Q: What surface does the binder cover on this target, a putative DNA-binding protein?
Target sequence: MKHPLDNKTVDWCEEEFKSHIAIFERFAKVIQVVRTTPVATTREVQKKALPDLSRRSVQRYIKELIDAGYLKRHEKKDPMGTRLYPTEKVNELLGGAA
Starting binder sequence: SRRALRRLIRILRRTILSTRRFLRFRPNNRRALRILRRARRMLRRVLRAQGLGEADFEALVNSEEEDEEEDEEEDD

Predicted structure:
């Protein structure tokens, strides 16, 4: 039982899917890098997770995750920059391999 | 922050809904299936961390209630 093919509806659904997953995947990549990188700074996150984004955009993603309780900053313990650490919430959030 | 958490929940819900709609047209798309499974798992865990359960999850992903508009006047 098929509707006549409606390429506009299919294209709209695909664009909506791509738009929402881009934001979702950016957050997921940031968390993954912070969780798996021994010394994770904003620079490492930008380089490894979000190389196509500006530093300001990367900092915005990091700030959202800190504000939500999934990451935390350690202040100036490291002259190379502020280190990021995952909180216990992120371990529960990811659970295992997707 | 309550605002940041609400935004994360909204992102997860929108990802789930849009991916389910996409899967109606591409039911065997492996990337979409993986994203749907991961996003559903993450939303359940976020809700559980707030003391909410499966009924709250189902209400969010089966509701057609529109999201609150957010102020777009933030830097960046």
């Amino acid at each position: 039982m098929k509707h006549p093919l409606d390429n506009k509806t299919v294209d709209w659904c695909e664009e909506e899917f791509k738009s929402h997953i881009a934001i979702f995947e950016r957050f997921a990549k940031v968390i993954q890098v912070v969780r798996t990188t021994p010394v994770a700074t904003t620079r490492e996150v930008q380089k490894k997770a979000l190389p196509d984004l500006s530093r300001r955009s990367v900092q915005r993603y990091i700030k959202e995750l800190i504000d939500a309780g999934y990451l935390k900053r350690h202040e100036k313990k490291d002259p190379m920059g502020t280190r990021l650490y995952p909180t216990e919430k992120v371990n529960e959030l990811l659970g295992g391999a997707a | 922050s309550r605002r940041a958490l609400r935004r994360l929940i909204r992102i997860l819900r929108r990802t789930i809904l849009s991916t389910r709609r996409f899967l109606r047209f591409r039911p065997n798309n492996r990337r979409a299936l993986r994203i749907l499974r991961r996003a559903r798992r993450m939303l359940r865990r976020v809700l559980r961390a707030q003391g909410l359960g499966e009924a709250d999850f189902e209400a969010l992903v089966n509701s057609e209630e529109e999201d609150e508009e957010e102020d777009e006047e933030e830097d960046d």

A: A mostly helical face, with the target's Phe17, Ile21, Ile23, Phe24 and Phe27 forming a hydrophobic stretch flanked by acidic residues. The 76-residue minibinder lays two helices across it and ends in an acidic tail. All structures and binding effects here are computed, not measured. Each trial is compared with the best design so far, called the parent.

Q: The first trial is F25R/R48K/D75S. The binder's Phe25 rests on target Thr9, Val10 and Cys13, Arg48 has no steady contact, and Asp75 grazes target Arg60. How would affinity compare?

A: Predicted affinity is much lower, and no reliable binding arrangement emerges. Putting a charge against a largely nonpolar patch may be costly, but the three substitutions cannot be separated.

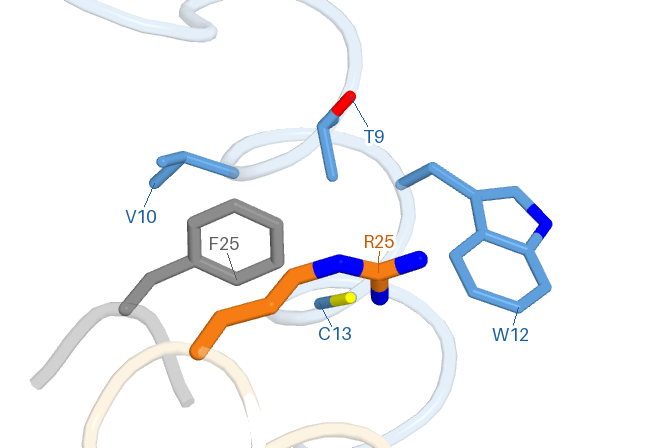
F25R beside target Thr9, Val10, Trp12 and Cys13, with the old side chain gray, the new one orange and target residues blue. Only one of the repeated predictions is pictured each time, with dashes for its possible hydrogen bonds; the text follows the consensus of the predictions, so the two can differ.

Q: Suppose E74L is introduced in the binder's tail, where Glu74 makes no lasting contact. What happens?

A: Binding is predicted to improve, and this becomes the parent. Leu74 settles against target Phe27 and Glu64, and its backbone hydrogen-bonds to target Tyr61. Leucine probably anchors the tail by covering an aromatic ring, where glutamate would face a like charge.

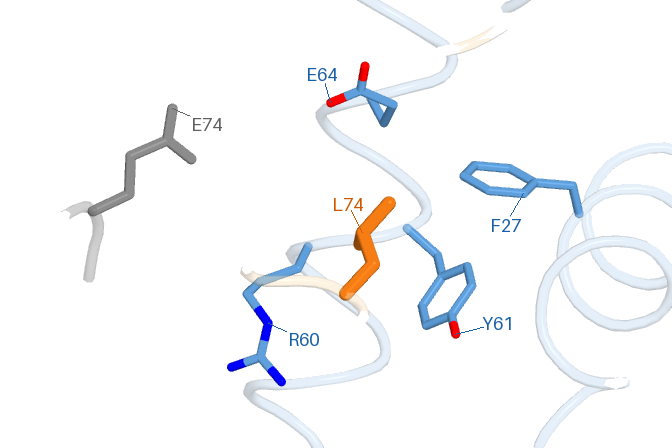
E74L with target Phe27, Arg60, Tyr61 and Glu64, the old binder laid onto the new pose.

Q: The binder's Leu12 touches target Phe24, Phe22 lies on target Glu14 and Phe17, and Asp76 pairs with target Arg60. Is L12W/F22I/D76L expected to improve, impair or maintain binding?

A: It is predicted to impair binding severely, and the model finds no convincing pose. Tryptophan's bulk, a lost aromatic ring and a lost salt bridge are all possible causes.

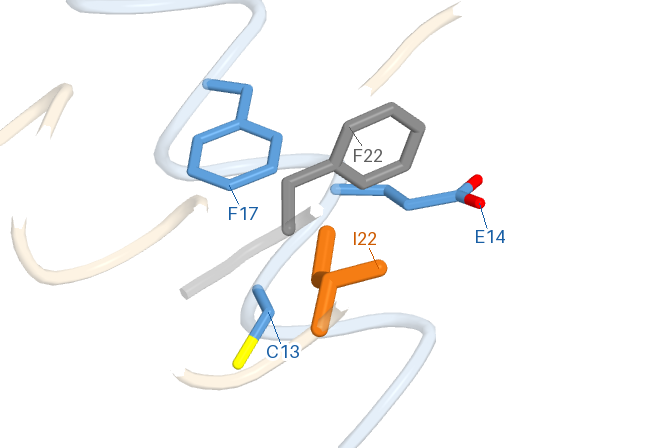
F22I near target Cys13, Glu14 and Phe17.

Q: Imagine S18K/F22L/I35V. The binder's Ser18 meets target Glu16, Phe22 covers target Glu14 and Phe17, and Ile35 sits on target Ile21 and Phe24. Where does affinity end up?

A: Far below the parent's, by prediction. Lys18 gains a salt bridge to target Glu16 and touches His20, Leu22 keeps the same partners, and Val35 reaches target Phe17 and Ile21 but loses Phe24. Two smaller hydrophobic side chains may loosen the packing, though the lysine could also contribute.

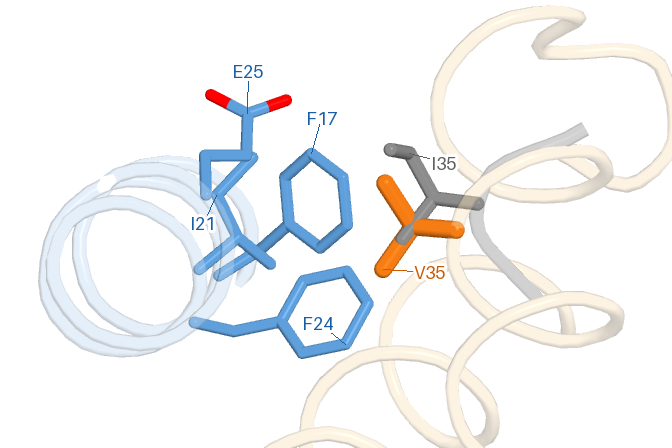
I35V among target Phe17, Ile21, Phe24 and Glu25.

Q: The binder's Ser1 makes a backbone-to-backbone hydrogen bond with target Asp67. What would S1M do?

A: Binding is expected to weaken sharply. Met1 holds no steady contact, although binder Arg45 now touches target Gly95. Serine may help position the start of the first helix, but one lost backbone bond hardly explains so large a drop.

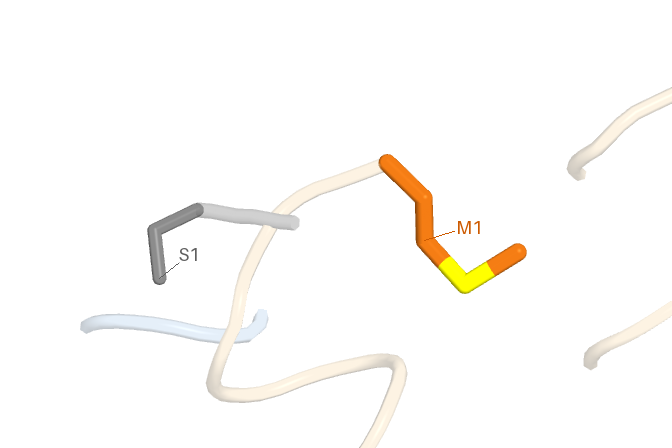
S1M, the old binder laid onto the new pose, with no target residue close enough to draw.

Q: What is your estimate for I11A? Ile11, in the binder's first helix, sits against target Ile23 and Phe27.

A: It is predicted to impair binding greatly, leaving no dependable pose. Alanine suits a helix, but its single methyl group presumably cannot fill the space against those two hydrophobic residues.

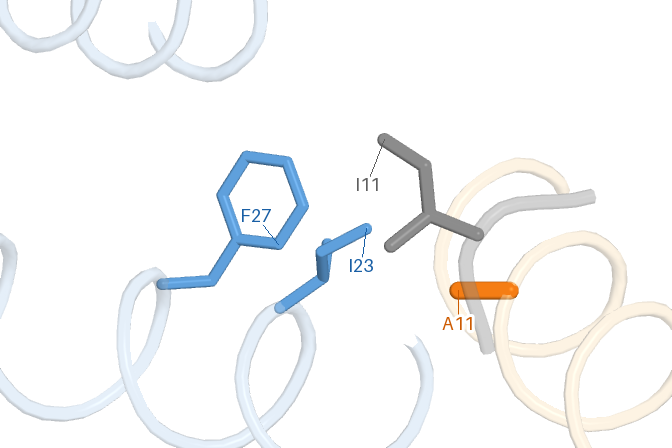
I11A beside target Ile23 and Phe27.

Q: Picture the parent with only L12Y, replacing the binder leucine that contacts target Phe24. How does affinity compare?

A: Computed affinity is much lower, with no trustworthy placement of the binder. Tyrosine's hydroxyl may land in nonpolar surroundings, where it would shed water without finding a hydrogen-bond partner.

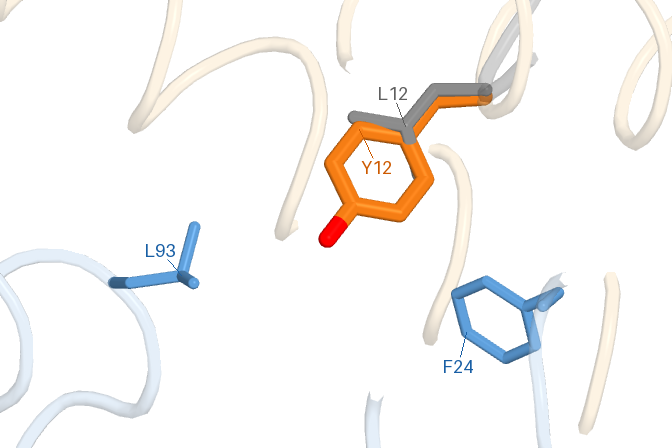
L12Y with target Phe24 and Leu93, the variant laid onto the earlier design's pose.

Q: Suppose S18R goes in, where the binder's serine lies against target Glu16. What follows?

A: Predicted binding weakens greatly, and the model cannot settle on a complex. A nearby glutamate makes arginine look attractive, but the site may lack room for a long side chain. That would also fit the earlier variant containing Lys18.

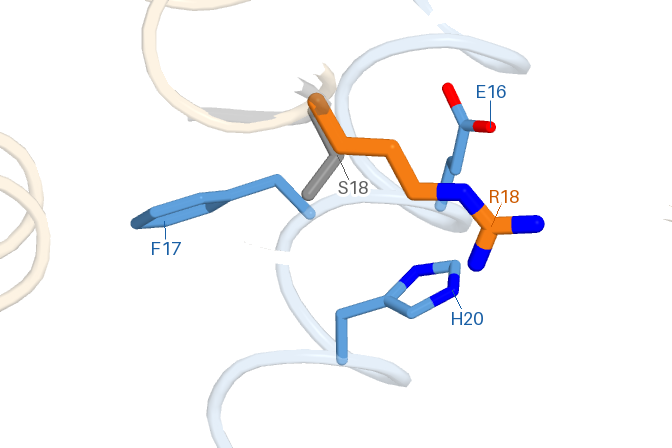
S18R with target Glu16, Phe17 and His20, the variant laid onto the earlier design's pose.

Q: The binder's Arg14 leans on target His20. Would R14K help, hurt or maintain binding?

A: It is expected to maintain binding, and the parent stays. Lys14 leans on the same histidine, suggesting that another long, positive side chain can do the job.

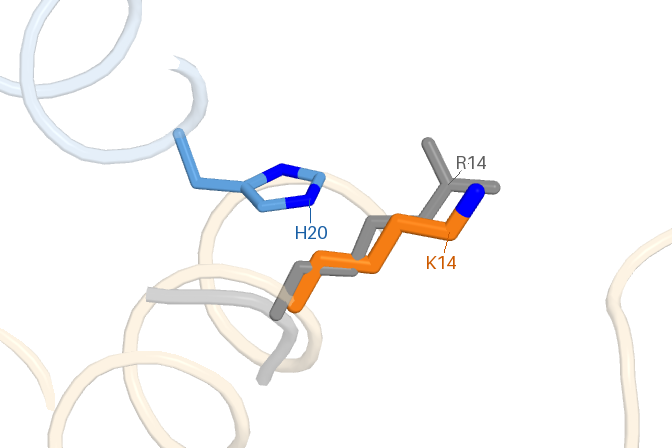
R14K beside target His20.

Q: Arg31, in the binder's second helix, forms a salt bridge with target Glu25. How would affinity compare with R31M?

A: It is predicted to be far lower, and no credible pose remains. Methionine keeps much of the length but none of the charge, so the salt bridge probably helps hold this helix in place.

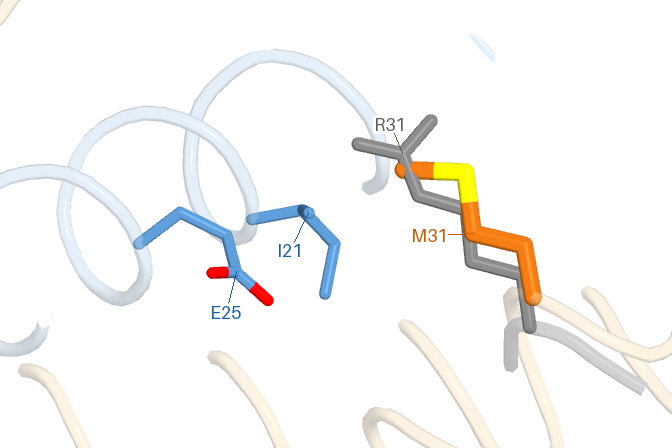
R31M near target Ile21 and Glu25.

Q: What happens if L12F replaces the binder's leucine on target Phe24?

A: Binding is predicted to improve greatly, making this the parent. Phe12 still contacts target Phe24, while binder Leu8 gains target Phe27, Thr15 gains target Ile21, and Arg14's backbone hydrogen-bonds to target His20. The ring appears to seat the whole helix better. Tyrosine differs only by a hydroxyl, so this site seems to want a fully nonpolar ring.

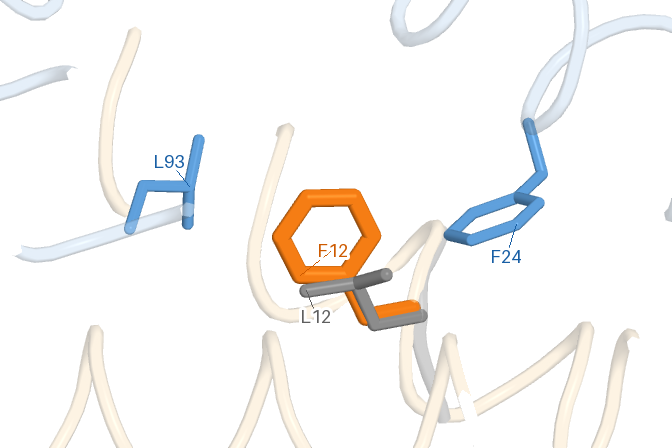
L12F with target Phe24 and Leu93.

Q: How do you judge L5V/A49Q/E73D? The binder's Leu5 brushes target Ala68 and Tyr70, Ala49 skims target Glu92, and Glu73's backbone hydrogen-bonds to target Arg60.

A: The set is predicted to improve binding, and all three are carried forward. Val5 packs against target Ala68, Gln49 hydrogen-bonds to target Tyr70 and the backbone of Lys89, and Asp73 keeps the bond to target Arg60 while resting against it. Binder Arg3 also forms salt bridges with target Glu64 and Asp67, despite nearby Lys63. Firmer contacts at the rim may explain the gain, but no single substitution can be credited.

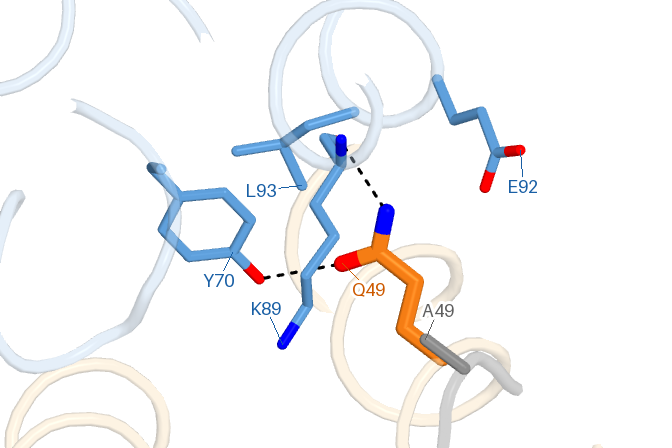
A49Q among target Tyr70, Lys89, Glu92 and Leu93.

Q: Imagine a version differing only by R38L. The binder's Arg38 lies across target Phe24. Is affinity higher, lower or comparable?

A: Comparable in the prediction, so the parent is kept. Leu38 covers the same ring, suggesting that arginine's hydrocarbon stem supplies the contact. Elsewhere, binder Met42 and Arg45 gain contacts with target Leu94 and Glu92 respectively, while Asp76 stops packing on target Ser57.

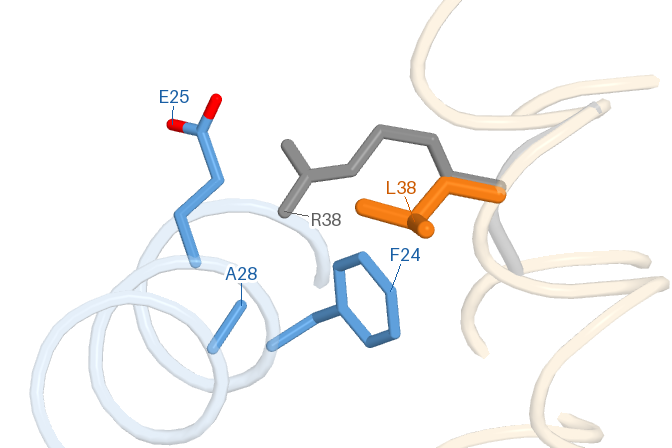
R38L with target Phe24, Glu25 and Ala28.

Q: Suppose A4S/R7P/R26Y is introduced. The binder's Ala4 touches target Asp67 and Ala68, Arg7 forms a salt bridge with target Glu64, and Arg26 has no stable partner. What happens to binding?

A: It is expected to weaken. Ser4 hydrogen-bonds to the backbone of target Asp67 and Tyr26 to target Glu14, but Pro7 only grazes target Glu64. Binder Ser1 loses its backbone bond and Arg3 both salt bridges. Proline may distort the first helix, although this trial does not isolate it.

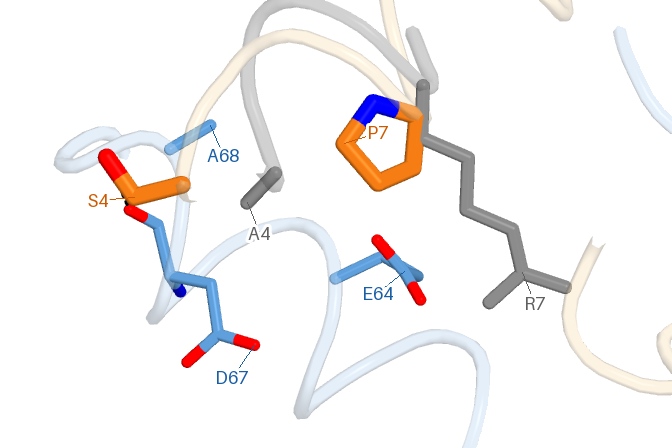
A4S and R7P near target Glu64, Asp67 and Ala68.

Q: The binder's Thr19 rests on target Phe17. What is the estimate for T19E?

A: It is predicted to impair binding severely. Glu19 contacts target Ile21 instead, and binder Arg3 loses its salt bridges, though Ile11 gains target Phe24 and Gln49 packs on target Lys89. A carboxylate among hydrophobic residues is probably costly and may nudge the helix aside.

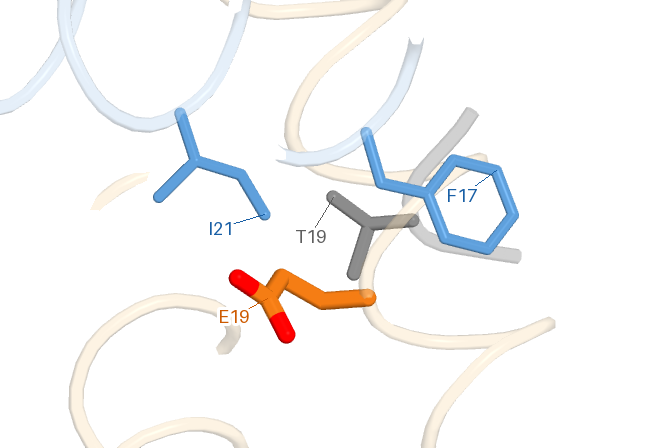
T19E beside target Phe17 and Ile21.

Q: The binder's Phe25 now covers target Val10 and Cys13. How would affinity compare after F25M?

A: Predicted affinity is roughly unchanged, and the parent stands. Met25 retains only target Val10, and binder Asp76 loses its packing on target Ser57. This edge of the interface apparently does not require a ring.

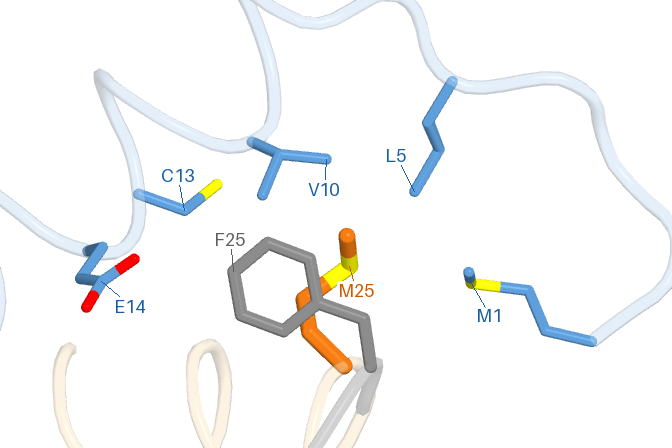
F25M with target Met1, Leu5, Val10, Cys13 and Glu14.

Q: The binder's Arg14 packs on and hydrogen-bonds to target His20, and Arg45 bonds to the backbone of target Leu93 and Leu94. Leu74 sits among target Ile23, Phe27 and Tyr61, with backbone bonds to target Arg26 and Tyr61. What would R14Q/R45Y/L74I do?

A: Modelled binding weakens greatly. The binder shifts: Gln14 touches target His20 without the bond, Tyr45 moves onto target Gly69, Tyr70, Lys89 and Leu93, and Ile74 loses steady contact. Binder Ser1 and Arg3 also lose interactions. Releasing the tail's anchor may matter, but blame cannot be assigned to one substitution.

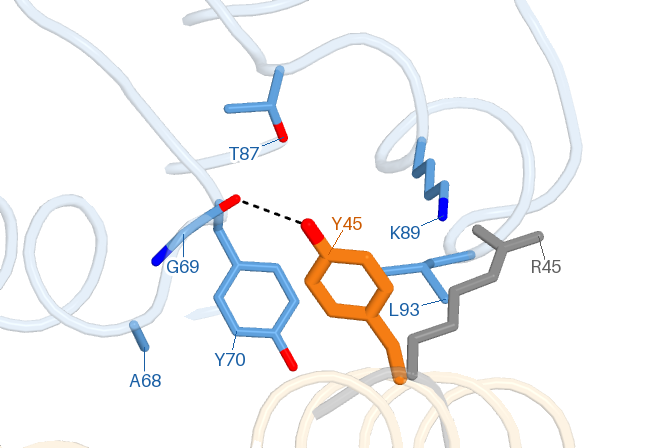
R45Y with target Ala68, Gly69, Tyr70, Thr87, Lys89 and Leu93, the old binder laid onto the new pose.

Q: Is R14L, replacing the binder's arginine on target His20, expected to improve, impair or maintain binding?

A: It is predicted to impair binding. Leu14 still touches the histidine, and binder Ile11 gains target Phe27, but the backbone bond and binder Arg3's salt bridges disappear. Since lysine is tolerated in an earlier parent, length or positive charge may matter here.

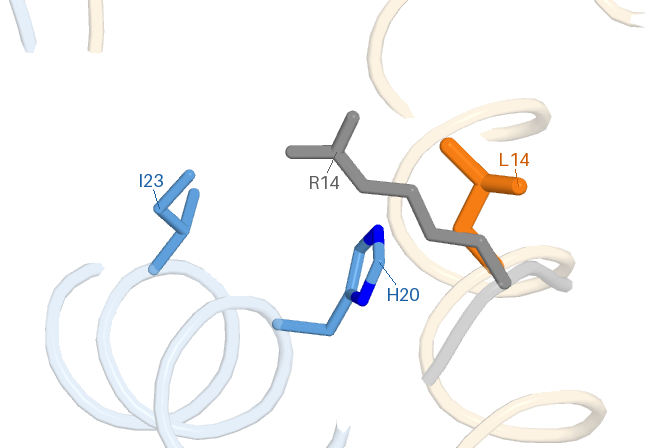
R14L near target His20 and Ile23.

Q: Imagine F25H, exchanging the binder's ring on target Val10 and Cys13 for a more polar one. How does affinity compare?

A: It is predicted to be comparable, leaving the parent in place. His25 keeps target Cys13, while binder Arg26 gains a salt bridge to target Glu14 and Gln49 a hydrogen bond to target Glu92. As with methionine, partial coverage of this patch seems sufficient.

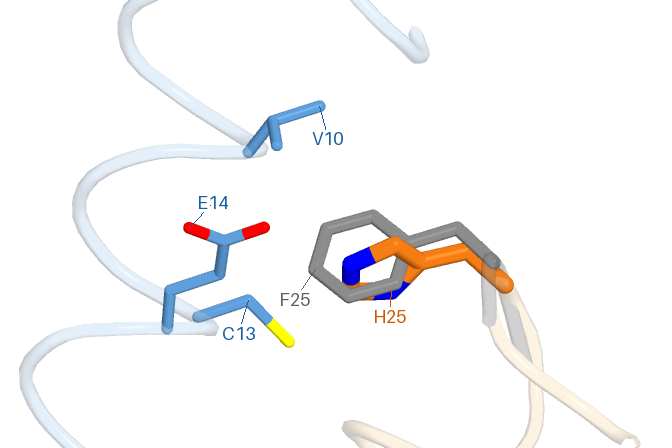
F25H beside target Val10, Cys13 and Glu14.

Q: Which design is best overall?

A: The one carrying L5V/L12F/A49Q/E73D/E74L. It is predicted to bind far better than the starting design, with a confidently modelled interface.
Final sequence: SRRAVRRLIRIFRRTILSTRRFLRFRPNNRRALRILRRARRMLRRVLRQQGLGEADFEALVNSEEEDEEEDEDLDD

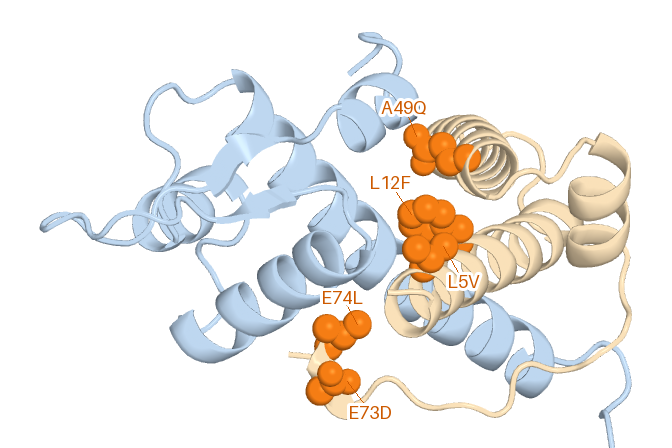
The final complex, with the target pale blue, the binder pale orange and side chains that differ from the start as orange spheres.

Q: What does this target want from a binder?

A: The predictions favor close nonpolar packing on its hydrophobic stretch: binder Phe12 on target Phe24, Ile11 on target Ile23, and Leu74 against target Ile23, Phe27 and Tyr61. Binder Phe22 and Ile35 extend that packing, though they change only in combinations. Small, uncharged residues are favored at binder positions 18 and 19.

Around this core, the predictions favor binder Arg31 paired with target Glu25, a long positive side chain at 14, and serine at 1. The salt bridges from binder Arg3 and Arg7 and the hydrogen bonds from Arg45 and Gln49 accompany the best design without being tested singly. Binder position 25 accepts methionine or histidine, and 38 accepts leucine.

The substitutions to avoid, by these predictions, are methionine at binder position 1 or 31, alanine at 11, tyrosine at 12, leucine at 14, arginine at 18 and glutamate at 19. Proline within the first helix is also suspect.